An arginine on a strand of YlxR, an uncharacterized protein from Bacillus subtilis, offered a binder several kinds of recognition at once: a positive charge to pair with, hydrogen-bond donors to satisfy, and a long side chain to pack against. A 63-residue helical minibinder engaged this arginine and the largely basic surface around it. All structures and binding outcomes described here came from computation, and none was measured.

The target sequence was: MNKHKKIPLRKCVVTGEMKPKKELIRVVRSKEGEISVDPTGKKNGRGAYLTLDKECILAAKKKNTLQNQFQSQIDDQIFDELLELAEKVKK

The starting binder sequence was: SIKAMLMYYFGLSEKQAERYYRIIYRKIKRDLGGMPPSDDDYMDYMSNFLVENGLYDPKYELQ

Folding the sequences together gives this model.
């Protein structure tokens, strides 16, 4: 029932929480079917946002959350990239 | 709706929103390859389109 205006939140696909973009990382599936990490949010395609922390990323991997979102296999490299980004933000 | 979201989140007038929503919708349909868009996809496409066309301040993308 919450209404928040003027601040564009996105939904973490693992937790269902609405969060500011700066707390999330976008993964995108292009129209050609390529999956990539999209730190700027500028890549075209179907997007999915994850909370940028290790537990959320590992949960997404274990539960196949991104595979379900994109209806596609997800290369392990994607999760490695996400984990690296989460480690950098921790500091 | 796309039109309402353009007005509410991006500050477009109704006239501007009517002008652009069909273009944005077609781009989304083309780019998603038949996958249904999420609300976040609509938001991202609106934001990126408006930034690319000089209708929205790109510093909003730094959140």
């Amino acid at each position: 029932m919450n209404k928040h205006k003027k601040i564009p939140l996105r939904k973490c696909v693992v937790t269902g929480e609405m969060k500011p973009k700066k707390e999330l990382i976008r993964v995108v599936r292009s129209k050609e079917g390529e999956i990539s990490v999209d730190p700027t949010g500028k890549k075209n395609g179907r997007g999915a946002y994850l909370t940028l922390d290790k537990e959320c990323i590992l949960a997404a991997k274990k539960k196949n959350t991104l595979q379900n979102q994109f209806q596609s296999q997800i290369d392990d490299q994607i999760f490695d990239e996400l984990l690296e980004l989460a480690e950098k933000v921790k500091k | 709706s796309i039109k309402a979201m353009l007005m509410y989140y991006f500050g477009l007038s109704e006239k501007q929103a009517e002008r652009y929503y069909r273009i944005i919708y077609r781009k989304i349909k083309r780019d998603l390859g038949g996958m249904p868009p999420s609300d976040d996809d609509y938001m991202d496409y609106m934001s990126n389109f408006l930034v690319e066309n000089g209708l929205y301040d790109p510093k909003y993308e730094l959140q």

The arginine was the target's Arg46. Binder residues Leu32 and Met35 lay against it, the backbone of Pro36 accepted a hydrogen bond from it, and Asp41 formed a salt bridge with it. On the binder's third helix, Asp40 and Asp44 both faced the target's Arg10 and Tyr49, while the binder's Tyr45 and Asn48 made hydrogen bonds to the backbone of a target loop. Each substitution was made on the best design so far and judged against it.

With Leu32Tyr, in the binder's second helix, predicted affinity fell. Leucine had rested against the target's Gly45 and Arg46, and tyrosine kept the same partners without adding a hydrogen bond. New contacts appeared elsewhere, along the target's N-terminal segment, so the contacts did not explain the loss. The larger, rigid ring may simply have fitted less well, and leucine was retained.

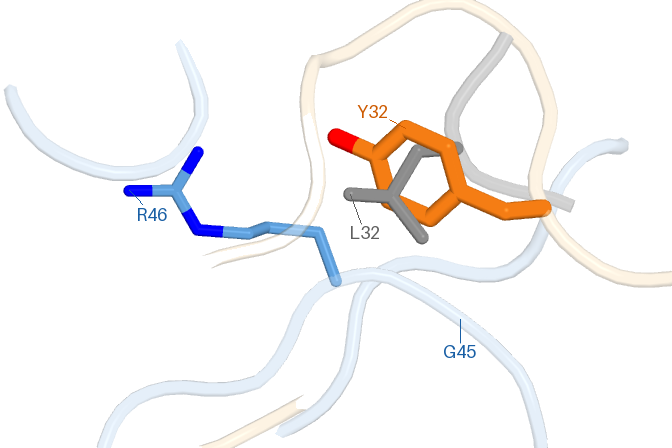
Leu32Tyr is shown beside target Gly45 and Arg46, with the old side chain in gray, the new one in orange and target residues in blue. Here and below, any dashes link polar atoms that lie close in one sampled model; the text goes by what most predictions agree on, which may be fewer bonds.

The design carrying Asp44Met, in the third helix, was predicted to bind worse. Aspartate had formed salt bridges with the target's Arg10 and Arg26 and a hydrogen bond with its Tyr49. Methionine gave up all of these and merely leaned on Arg26. A nonpolar side chain was probably a poor exchange for a carboxylate between two positive charges.

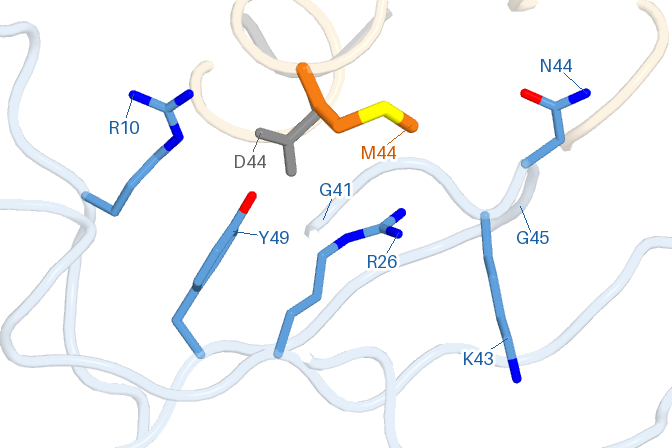
Asp44Met is shown among target residues including Arg10, Arg26 and Tyr49.

Asp40Ile, a turn earlier on the same helix, was expected to hurt. Aspartate had lain against the target's Arg10 and Tyr49 and accepted a hydrogen bond from the backbone of its Lys11. Isoleucine kept only the Tyr49 contact, and a salt bridge between binder Glu61 and target Lys21 also disappeared. The branched hydrocarbon seemed ill suited to this polar spot, and the starting design remained the best so far.

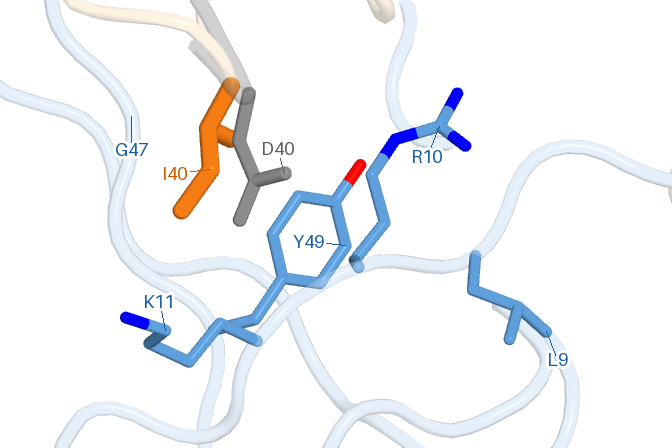
Asp40Ile is shown with target Leu9, Arg10, Lys11, Gly47 and Tyr49.

At the same position, Asp40Gln left predicted affinity about where it was. Glutamine lost the backbone hydrogen bond but stayed in contact with the target's Arg10 and Tyr49 and also lay against its Lys11. The tie suggested that a negative charge was dispensable here, and that a polar side chain with enough packing could offset the missing bond. The substitution was not carried forward.

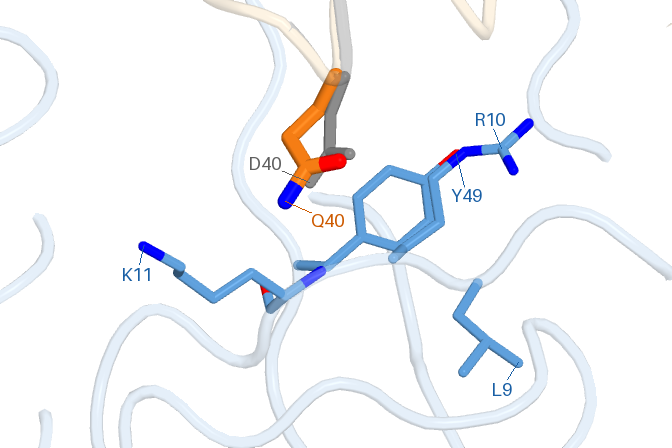
Asp40Gln is shown with target Leu9, Arg10, Lys11 and Tyr49.

Tyr20Phe, in the second helix, made no appreciable difference to the prediction. Neither ring had a lasting contact with the target, so removing the hydroxyl took nothing directly from the interface. Elsewhere, binder Tyr60 gained contacts with target Lys5, while binder Arg30 came near the like charge of target Lys31. Tyrosine stayed in place.

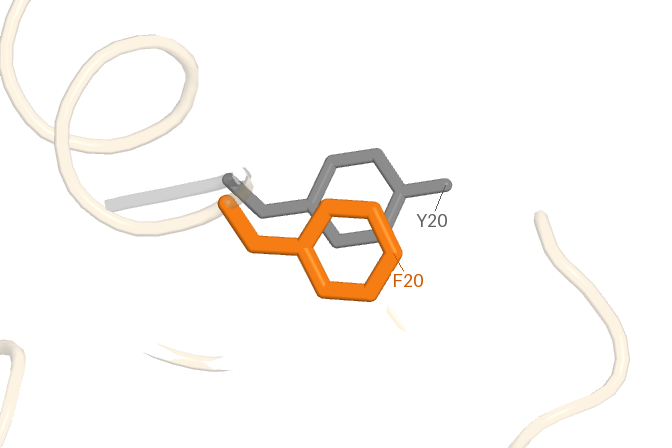
Tyr20Phe is shown with no target residue near enough to be drawn.

The Asp44Gln design was slightly inferior by the score. Glutamine made hydrogen bonds to the target's Arg10, Tyr49 and Gly41 backbone and touched its Arg26, but a neutral amide could not preserve the salt bridges. Binder Asp41 also lost its salt bridge to target Arg46. Set beside the methionine result, this smaller penalty suggested that hydrogen bonds recovered part of what the carboxylate had supplied. Aspartate was kept.

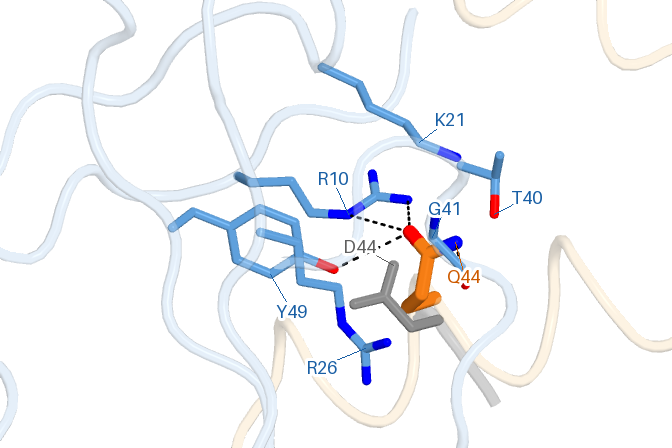
Asp44Gln is shown among target residues including Arg10, Arg26, Gly41 and Tyr49.

Ser38Trp, in the loop before the third helix, gave a design expected to be a weaker binder. Serine had only grazed the target's Arg46, whereas tryptophan pressed against Arg46, Gly47 and Gln69. At the same time, Arg46 lost its salt bridge with binder Asp41 and its contact with binder Met35, and binder Asp40 parted from target Tyr49. The bulky indole appeared to win its contacts by displacing more useful ones.

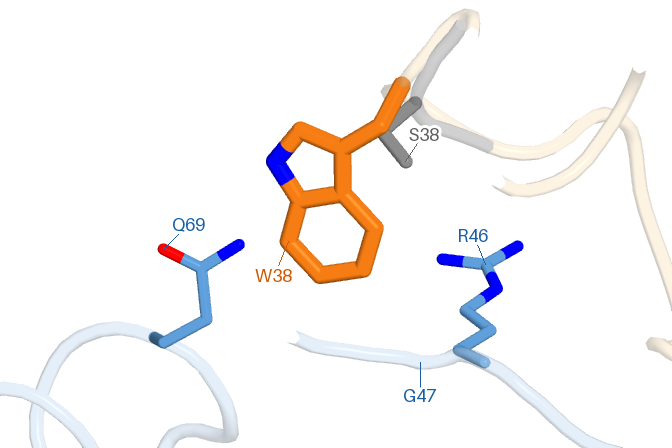
Ser38Trp is shown with target Arg46, Gly47 and Gln69.

Ser38Thr was expected to help slightly, and this design became the best so far. Threonine brushed the target's Arg46, as serine had, and also came lightly against its Gln69, with the rest of the interface unchanged. Such faint contacts offered little explanation. The added methyl group may have filled a little space or steadied the loop without crowding the arginine.

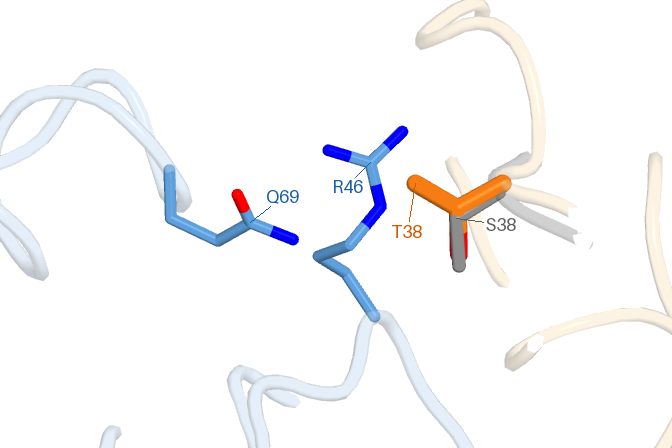
Ser38Thr is shown with target Arg46 and Gln69.

When Leu62Gln was added to the Thr38 design, predicted affinity rose. This position in the binder's fourth helix made only glancing contact with the target's Lys22, both before and after, so the contacts did not account for the gain. One possibility was that a polar amide suited a site near the chain's end better than a hydrophobic group did. The design with Thr38 and Gln62 became the best so far.

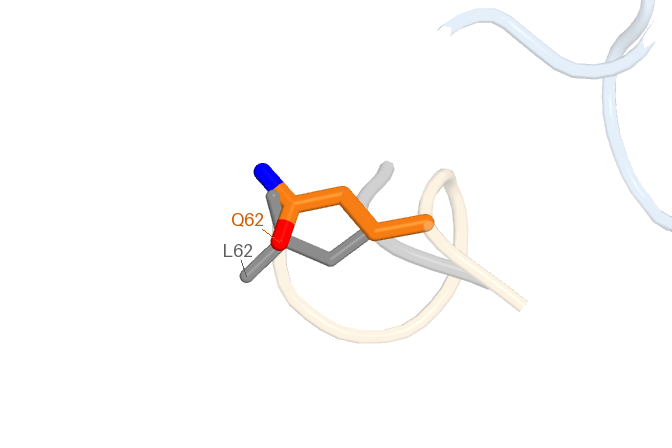
Leu62Gln is shown with no target residue close enough to appear.

The next design added Asp31Tyr in the second helix and was predicted to bind worse. Aspartate had lightly touched the target's Ser30, Lys31, Asn44 and Gly45, while tyrosine settled against Asn44. Binder Tyr45 exchanged its packing against that asparagine for a hydrogen bond, and binder Asn48 lost its bond to the backbone of target Gly41. Disturbance along this target loop may have outweighed the gains, which included a salt bridge from binder Asp44 to target Lys21. The substitution was dropped.

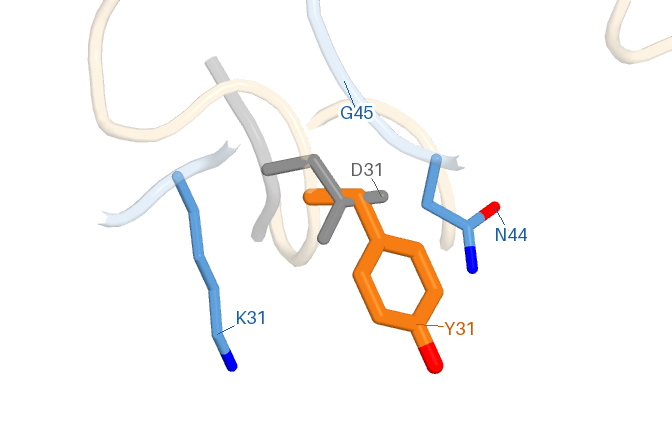
Asp31Tyr is shown with target Lys31, Asn44 and Gly45.

Met35Leu, in the loop after the second helix, was inferior by the score. Methionine had reached across the target's Arg29, Arg46, Phe70 and Gln71. Leucine kept the other partners but lost Phe70, and packing also lapsed between binder Asp40 and target Tyr49 and between binder Glu61 and target Lys21. The longer, more flexible methionine probably followed this surface better than a branched side chain could, and it was retained.

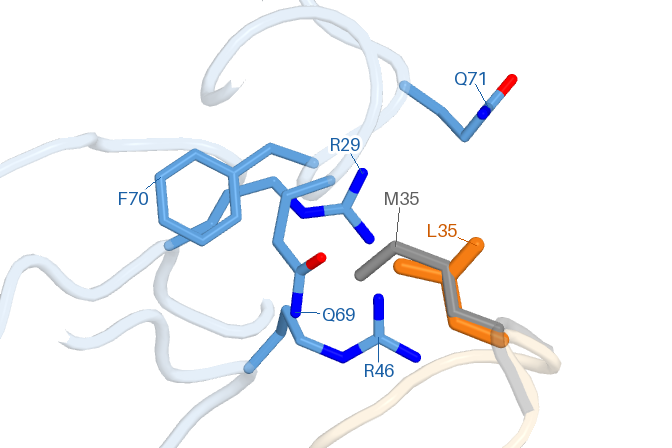
Met35Leu is shown with target Arg29, Arg46, Gln69, Phe70 and Gln71.

With Asp40Asn, the design was expected to be a stronger binder and became the best so far, keeping Thr38 and Gln62. Asparagine preserved the aspartate's packing against the target's Arg10 and Tyr49 and its hydrogen bond to the Lys11 backbone. The only new contact lay elsewhere, between binder Tyr9 and target Leu9. Together with the earlier isoleucine and glutamine designs, this suggested that size and hydrogen bonding mattered more here than charge, although the local contacts did not show why the amide surpassed the acid.

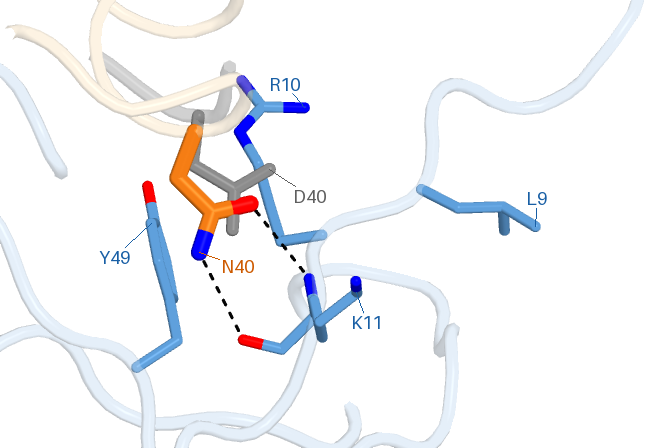
Asp40Asn is shown with target Leu9, Arg10, Lys11 and Tyr49.

Gln63Asp, at the binder's C-terminus, was predicted to bind about equally well. Glutamine had scarcely reached the target's Lys22, and aspartate formed a salt bridge with it. An ion pair at a mobile chain end may gain little over the interactions that both charges already make with water. The substitution was not adopted.

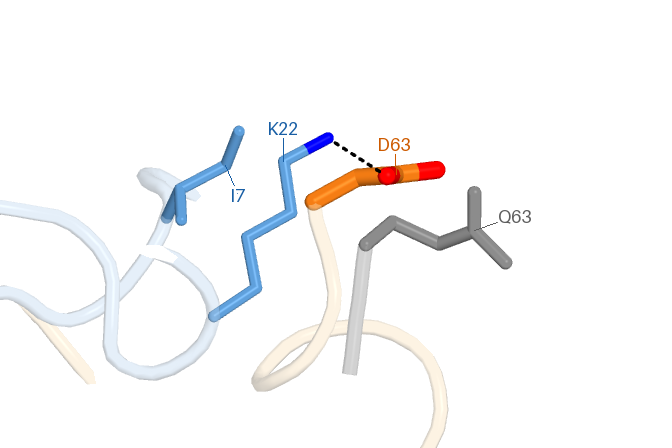
Gln63Asp is shown with target Ile7 and Lys22.

Tyr9Phe, in the first helix, was expected neither to help nor to hurt. Phenylalanine lay along the target's Ile7, Pro8 and Leu9 just as tyrosine had, which suggested that the ring did the packing and the hydroxyl added little. A new backbone hydrogen bond to target His4 and added contacts with target Met1 brought no evident benefit, and tyrosine was kept.

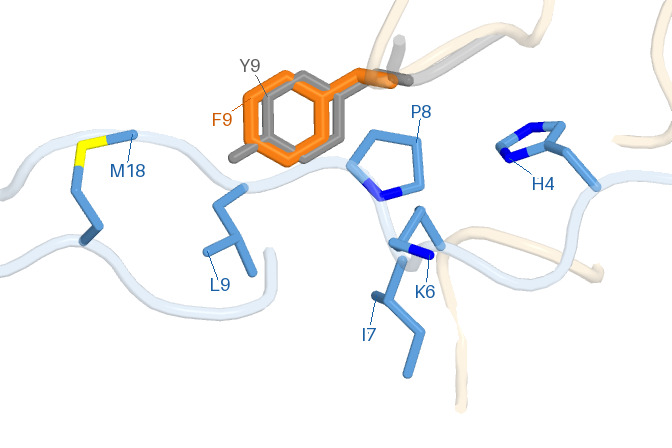
Tyr9Phe is shown among target residues including His4, Ile7, Pro8 and Leu9.

The best design overall combined Ser38Thr, Asp40Asn and Leu62Gln. It was predicted to bind far better than the starting design, and its interface was modelled with confidence.

Its sequence was: SIKAMLMYYFGLSEKQAERYYRIIYRKIKRDLGGMPPTDNDYMDYMSNFLVENGLYDPKYEQQ

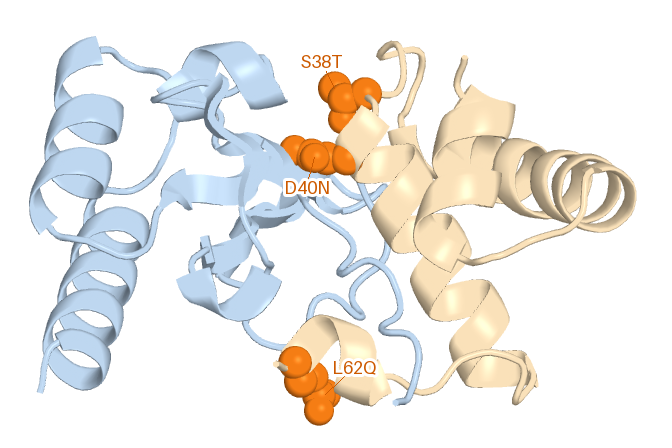
The final complex is shown with the target in pale blue, the binder in pale orange and the substituted side chains Thr38, Asn40 and Gln62 as orange spheres.

The predictions favored a binder that enclosed the target's Arg46 with leucine at position 32, flexible methionine at 35, the backbone of Pro36 and a carboxylate at 41. On the third helix they preferred aspartate at 44, paired with the target's Arg10 and Arg26, and a short neutral amide at 40, bonded to the target's Lys11 backbone. An aromatic ring at binder position 9 covered the target's Ile7 to Leu9. The binder's Met43, Tyr45, Asn48 and Glu61 extended the interface, although, like Pro36 and Asp41, they were never varied.

At the margins, the predictions favored a small threonine at binder position 38 and a polar glutamine at 62. They disfavored bulky aromatic rings at 31, 32 and 38 and the hydrophobic replacements tried at 40 and 44. Extra contacts with the target's N-terminal segment, or a salt bridge at the binder's tail, were no reliable sign of higher predicted affinity. The gains came from modest substitutions that left the network around the target's arginines intact.